# A minibinder for the FDX-ACB domain of a phenylalanine--tRNA ligase

Target sequence: TKFPAMTRDIALLLDREVSHQAIVTAIESAGVKRLTKIKLFDVYEGATIQAGKKSMAYSLTFQNPNDNLTDEEVAKYMEKITKALTEQVGAEVR

Starting binder, 65 residues: SRRLSLYAYYEREGGLLYLYFIVVDEDGNVVKPEVRPFYFDDEDDFTEEMFERIARHRAREFGIQ

Predicted complex (target, then binder):
């Protein structure tokens, strides 16, 4: 394992009832091979969020065991993941 | 009257981490209720970098830059 991982953070505005597991399932359904870690690192439901909504922040880690990843490759992975989140759990990416 | 700041700090006590987020105005007055502590049980996932990410997410939600 000689090649550096790349990490991208996203924040999602979601209906309160959307579970962490549903989000993980949606991200995995995007079929991105180089995705190695999904980490929920914050949940915010305070007064600045519309009632019935929450903001969840995720860190996504990508790694190719055989070569460096490029920013362009990761951007395409993020597009696929974002599309899946919007379509499957109604996420608004912030 | 438009310049808000976020003070973020954490403490370790009794094997738990407590994270604090406080919004203040230019004079140092607290202008929003203190955000309740949020904590991790699992030290293996908590780093200074992760704390900075959490703080940045909270600042975004408060409209602070």
């Amino acid at each position: 394992t000689k090649f550096p991982a790349m990490t991208r953070d996203i924040a999602l505005l979601l209906d309160r009832e959307v579970s962490h597991q549903a989000i993980v399932t949606a991200i995995e359904s995007a079929g991105v091979k180089r995705l190695t870690k999904i980490k929920l690192f914050d949940v915010y439901e305070g007064a600045t969020i519309q009632a019935g909504k929450k903001s969840m922040a995720y860190s996504l880690t990508f790694q190719n065991p055989n070569d460096n990843l490029t920013d362009e490759e990761v951007a395409k992975y993020m597009e696929k993941i974002t599309k899946a989140l919007t379509e499957q759990v109604g996420a608004e990416v912030r | 009257s438009r310049r808000l700041s976020l003070y973020a700090y954490y403490e370790r006590e009794g094997g738990l981490l407590y994270l604090y987020f406080i919004v203040v105005d230019e004079d140092g007055n607290v202008v929003k209720p203190e955000v309740r502590p949020f904590y991790f049980d699992d030290e293996d996932d908590f780093t200074e970098e992760m704390f900075e990410r959490i703080a940045r997410h909270r600042a975004r939600e408060f409209g602070i830059q």

The target is the FDX-ACB domain of the phenylalanine--tRNA ligase beta subunit from Streptococcus pyogenes. The site lies mostly on strands, where aromatic Phe41 and Tyr44 sit among Asp9, Lys39, Asp42, Ser55 and Arg94, with Thr48 on a nearby loop. Every structure and binding effect here is computed rather than measured.

The binder lays its helix across this surface. Its Met50 and Ile54 cover target Phe41, its Arg53 and Arg58 pair with target Asp9 and Asp42 respectively, and its His57 hydrogen-bonds to target Asp42 and Ser55. Farther along, binder Glu61 and Phe62 meet target Tyr44.

## The helix over target Phe41 and Tyr44

The first variant, R36K with M50L, seems not to matter for predicted binding. Binder position 36, on the third strand, makes no lasting contact with either side chain, and leucine covers target Phe41 as methionine does, a conservative hydrophobic exchange. The salt bridge from binder Asp45 to target Lys39 drops out. The starting design remains the running best.

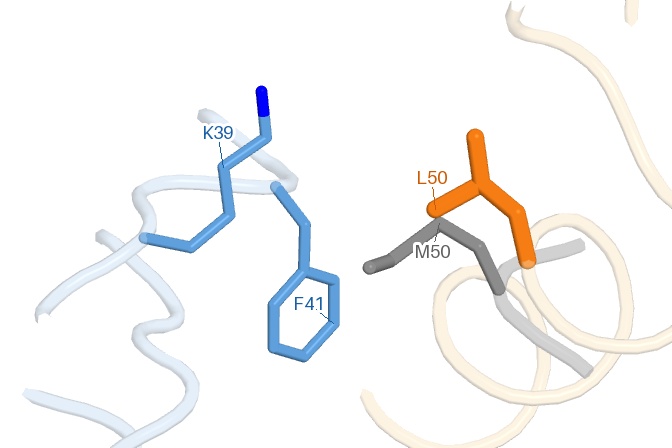
M50L near target Lys39 and Phe41, with the old side chain gray, the new one orange and target residues blue. Only one of the repeated predictions is pictured each time, with dashes for its possible hydrogen bonds; some don't hold up in repeat predictions, and the text doesn't count them.

Calculations indicate that L19I, R36K and F62Y slightly disfavor complex formation. Of the binder residues replaced, only Phe62 has a steady partner, target Tyr44. The variant cannot be placed reliably, so the cause stays open.

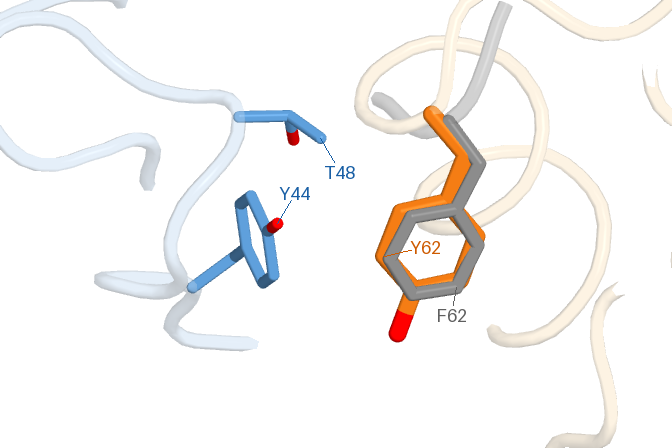
F62Y beside target Tyr44 and Thr48.

Carrying S5T and F62Y, the binder forms a modelled interaction that about matches that of the running best. Its position 5 stays out of contact, and its Tyr62 rests against target Tyr44 as phenylalanine does, so the added hydroxyl appears tolerated. Neither edit is kept.

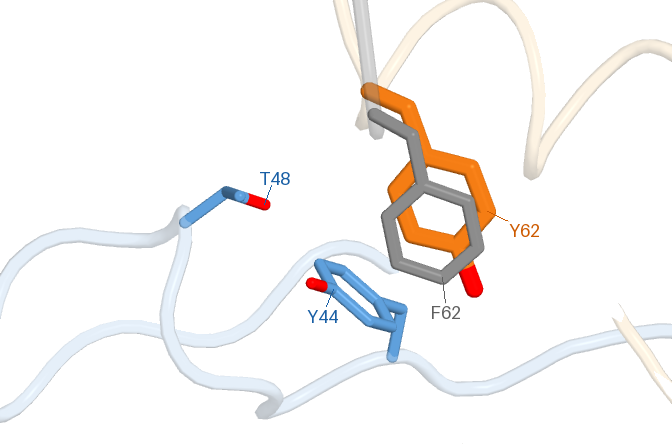
F62Y with target Tyr44 and Thr48.

The predicted affinity conferred by D45Y and R58N trails that of the running best. The edits remove the charges that pair binder Asp45 with target Lys39 and binder Arg58 with target Asp42. Lost electrostatic attraction is a plausible cause, although the new pose is uncertain.

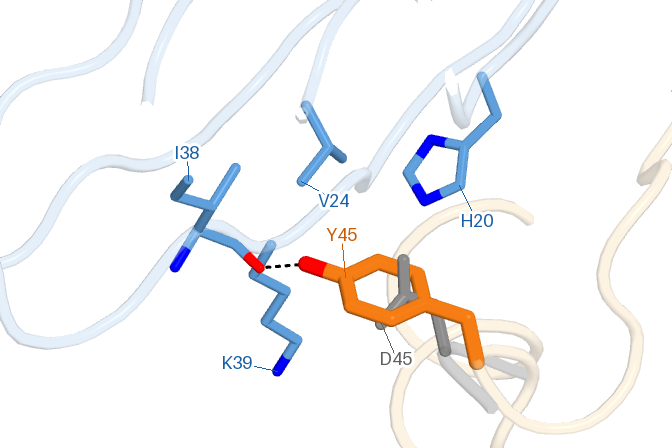
D45Y, with the old binder laid onto the new pose, near target His20, Val24, Ile38 and Lys39.

With E34F and I54L, computed binding deteriorates. Binder Glu34 has no steady partner beforehand, whereas Ile54 fits against target Phe41 and Asp42. Leucine branches differently and may fit less well, but there is no dependable pose to check.

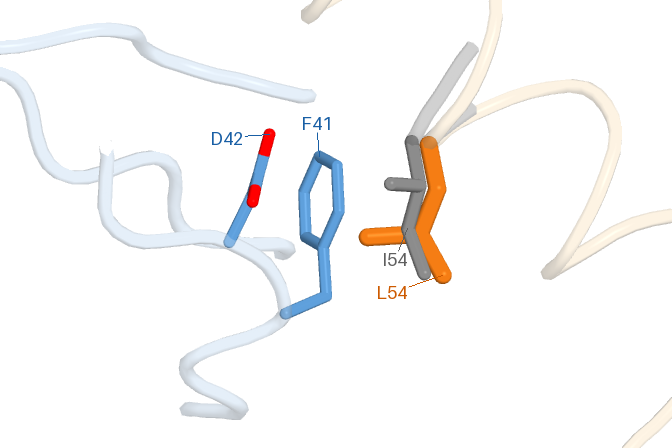
I54L beside target Phe41 and Asp42.

## The helix end and the third strand

The combination R60G, E61A and F62Y seems to help predicted binding, and becomes the running best. Binder Arg60 only grazes target Ala11 and Arg94, so glycine sacrifices little contact. Binder Ala61 gives up glutamate's hydrogen bond to target Ser55 and salt bridge with Arg94, but keeps the packing against Tyr44 and the backbone hydrogen bond to Thr48. Binder Tyr62 stays on target Tyr44. Perhaps the glutamate's bonds do not repay the cost of stripping water from its charge, though no edit is isolated here.

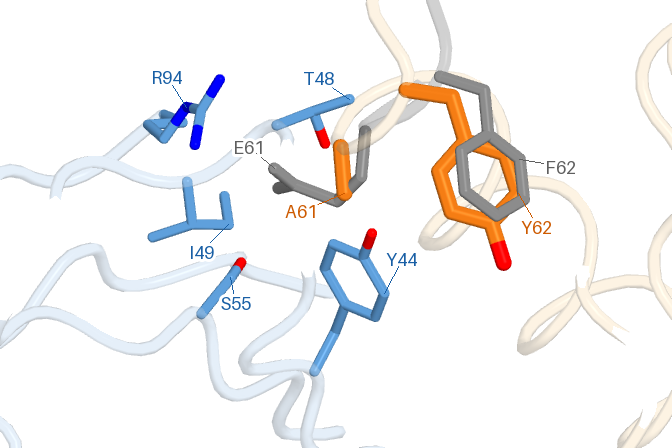
E61A and F62Y among target Tyr44, Thr48, Ile49, Ser55 and Arg94.

K32V, E34D and R36K are calculated to be neutral toward complex formation and are not kept. Binder Val32 touches target Thr48 as lysine does, the shorter Asp34 loses a marginal contact with target Tyr44, and binder position 36 remains unengaged.

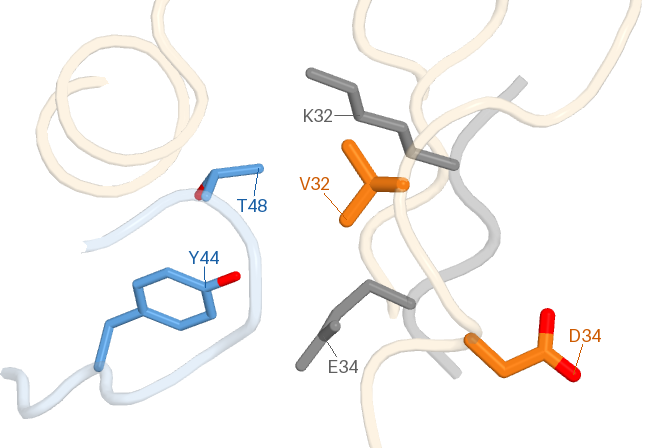
K32V and E34D near target Tyr44 and Thr48.

Carrying P37E, M50F and Y62F, the binder is expected to interact more weakly than the running best. The edits replace a strand proline outside the interface, enlarge the residue over target Phe41 and remove a hydroxyl near target Tyr44. Crowding at Phe41 is conceivable, but no trustworthy pose emerges.

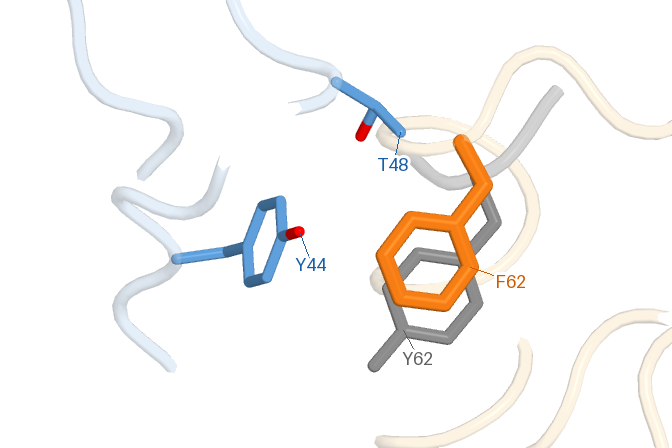
Y62F beside target Tyr44 and Thr48.

The predicted affinity conferred by V24T and P33R exceeds that of the running best, and both edits are carried forward. Neither position makes steady contact before or after. Nearby, however, binder Glu34 gains a hydrogen bond to target Tyr44 and binder Arg36 a salt bridge with target Asp42, while binder Asp45 loses its bridge to target Lys39. The effect looks indirect, perhaps because removing the proline lets the third strand settle toward the target.

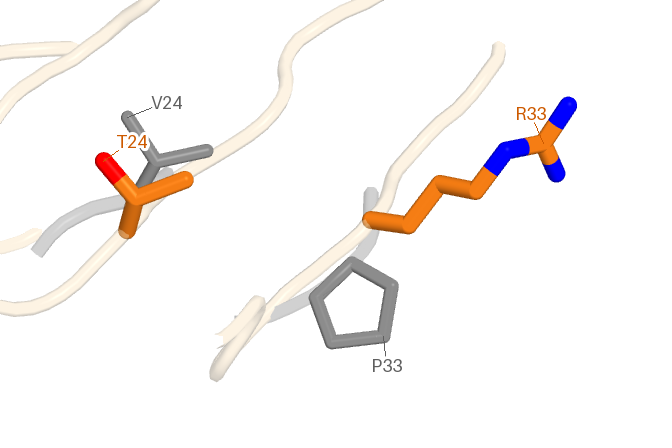
P33R and V24T, with no target residue close enough to be drawn.

With E34F, H57R and A61E, modelled binding deteriorates sharply, leaving no reliable pose. Binder Phe34 cannot make glutamate's hydrogen bond to target Tyr44, and position 61 regains its charge. A long arginine may also fit poorly where compact binder His57 links target Asp42 and Ser55 and lies against Ala57. Any of these could contribute.

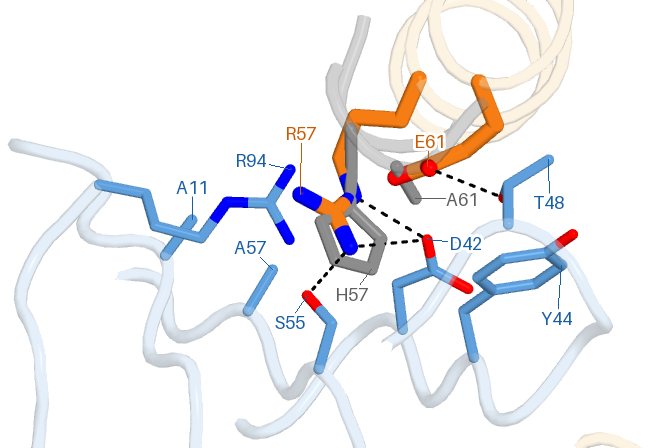
H57R and A61E among target Asp42, Tyr44, Thr48, Ser55, Ala57 and Arg94.

The pair K32D and Y62F seems to make no difference to predicted binding and is set aside. Binder Asp32 now hydrogen-bonds to target Tyr44 in place of binder Glu34. Binder Phe62 touches target Tyr44 and Thr48, while binder Ala61 loses its hold on both, so gains and losses may cancel.

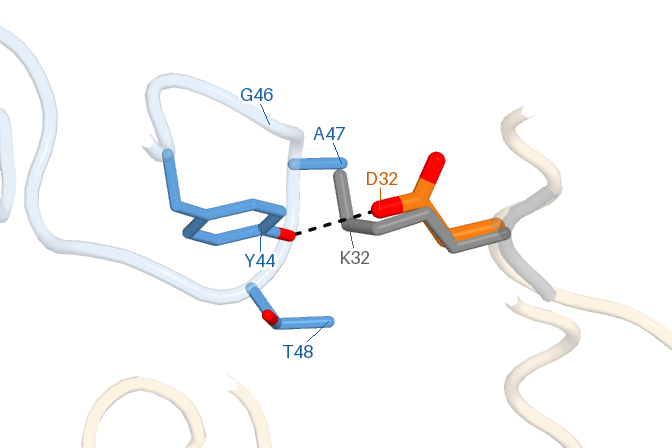
K32D, with the old binder laid onto the new pose, near target Tyr44, Gly46, Ala47 and Thr48.

Calculations indicate that E43P with Y62F disfavors complex formation. Binder Phe62 still lies against target Tyr44, and loop position 43 loses only a glancing contact with target Lys39. Since the previous variant tolerates Y62F, suspicion falls on proline constraining the loop, but the contacts do not explain the loss.

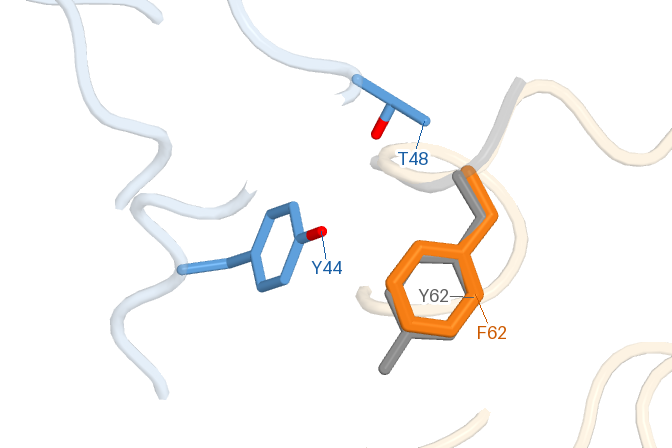
Y62F with target Tyr44 and Thr48.

The expected affinity with E34Y, I54L and Y62T falls far behind that of the running best. The edits replace binder Glu34 and Tyr62, both partners of target Tyr44, and reshape the side chain against target Asp42. Threonine offers much less packing surface than a ring, which may matter, though the complex is too uncertain to inspect.

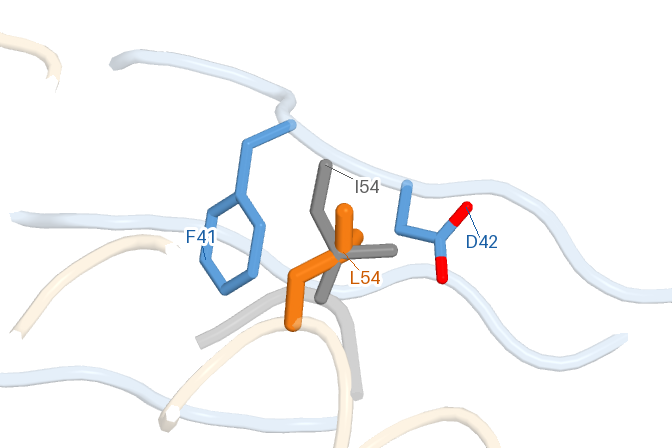
I54L with target Phe41 and Asp42.

## The binder's strands and the surroundings of target Asp42

With L17V, Y20F and F38M, computed binding is essentially unchanged, and the running best stands. None of these binder strand positions holds the target before or after. Elsewhere, binder Lys32 gains contact with target Tyr44 and Thr48, while the helix loses some with target Phe41, Asp42 and Val43.

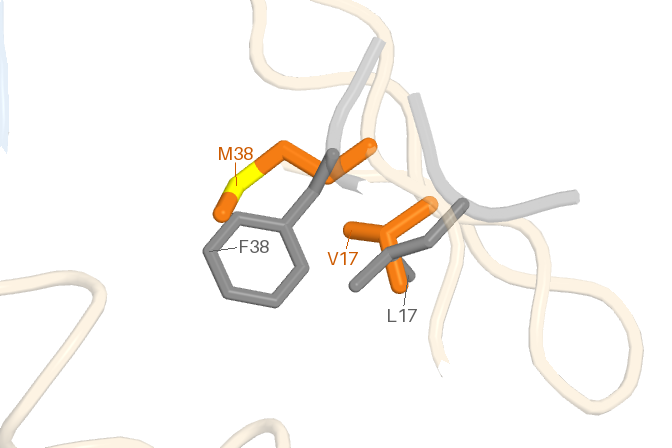
L17V and F38M, with no target residue near enough to be drawn.

E34W with R58H seems not to alter predicted binding and is not kept. Binder Trp34 lies against target Tyr44 without glutamate's hydrogen bond. Binder His58 also touches that ring and replaces arginine's salt bridge to target Asp42 with a hydrogen bond, suggesting that a suitably placed donor can serve here.

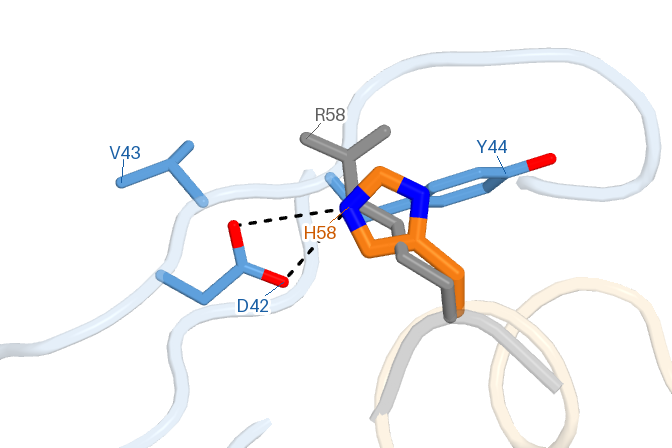
R58H beside target Asp42, Val43 and Tyr44.

R36N and Y62V are calculated to disfavor complex formation. The short, neutral binder Asn36 loses the salt bridge to target Asp42. Binder Val62 reaches target Tyr44 and Thr48, but the backbone hydrogen bond from binder Ala61 to that threonine disappears. New contacts from binder Tyr39 to target Asp42 and Val43 apparently do not compensate.

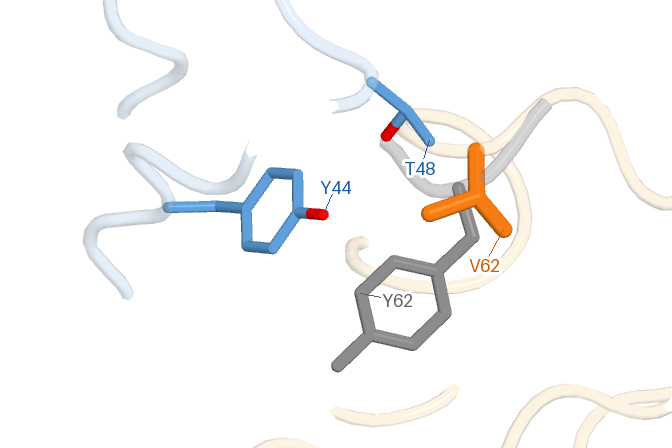
Y62V beside target Tyr44 and Thr48.

Carrying R36Y, R53L and R58Y, the binder forms a far weaker predicted interaction than the running best. No dependable pose is found. The edits remove the arginines that pair with target Asp9 and Asp42, so leaving those carboxylates without countercharges is a likely cause.

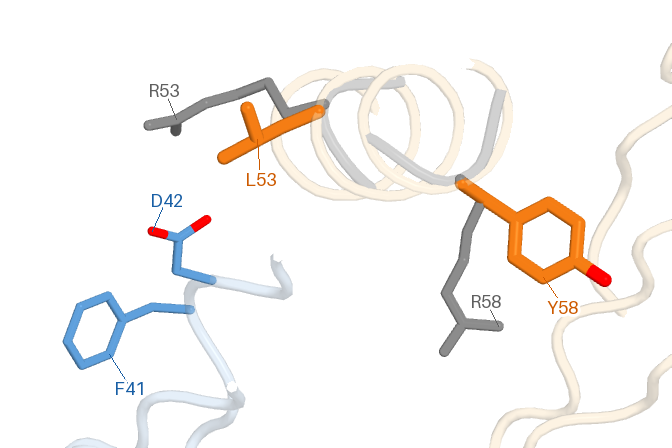
R53L and R58Y, with the old binder laid onto the new pose, near target Phe41 and Asp42.

The modelled affinity conferred by R36Y and E43P trails that of the running best. Binder Tyr36 merely brushes target Tyr44 instead of pairing with Asp42, and binder Arg58 loses its hydrogen bond to the backbone of target Val43. Binder Pro43 makes no steady contact. The lost charge, a stiffer loop or both could be responsible.

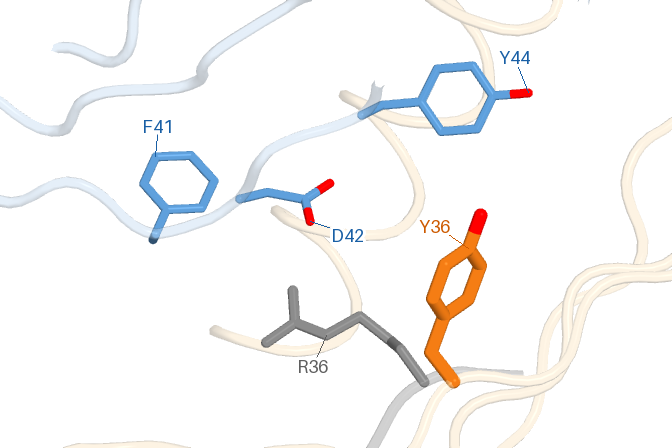
R36Y near target Phe41, Asp42 and Tyr44.

With F38M and M50L, predicted binding improves, and both edits are kept. Binder position 38 stays out of contact, and Leu50 takes methionine's place against target Phe41. Each edit has appeared in a neutral variant, and the contacts do not explain the gain. The pair may subtly adjust the binder's own packing.

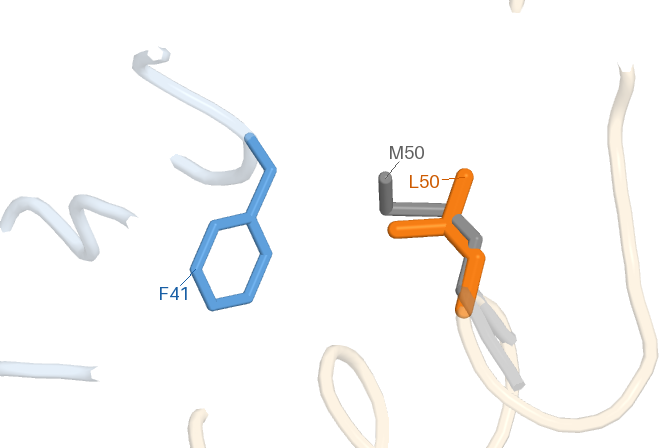
M50L against target Phe41.

## The whole interface

This last variant is the overall best, carrying V24T, P33R, F38M, M50L, R60G, E61A and F62Y. It is predicted to bind far better than the starting design, with moderate confidence in the modelled interface.

Final binder: SRRLSLYAYYEREGGLLYLYFIVTDEDGNVVKREVRPMYFDDEDDFTEELFERIARHRAGAYGIQ

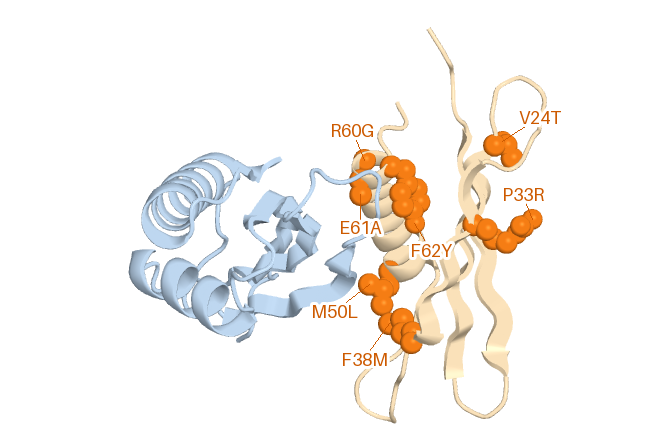
The final complex, with the target pale blue, the binder pale orange and the side chains that differ from the start as orange spheres.

The predictions favor a binder that covers the target's exposed rings and satisfies the acids beside them. Target Phe41 takes aliphatic side chains, here binder Leu50 and Ile54. Target Asp9 takes binder Arg53, while target Asp42 takes positive charges and hydrogen-bond donors from binder Arg36, His57 and Arg58, with histidine tolerated at 58. Around target Tyr44 and Thr48, the favored binder has a small Ala61 bonding through its backbone, an aromatic residue at 62, and strand support from Lys32 and Glu34, both of which accept some substitution.

The predictions argue against stripping the binder's interface arginines. They also disfavor variants with phenylalanine at 50, leucine at 54, arginine at 57, a small branched residue at 62 or proline at 43, though each of these comes with other edits. Positions outside the interface deserve attention too, since changing them can bring neighboring side chains onto the target.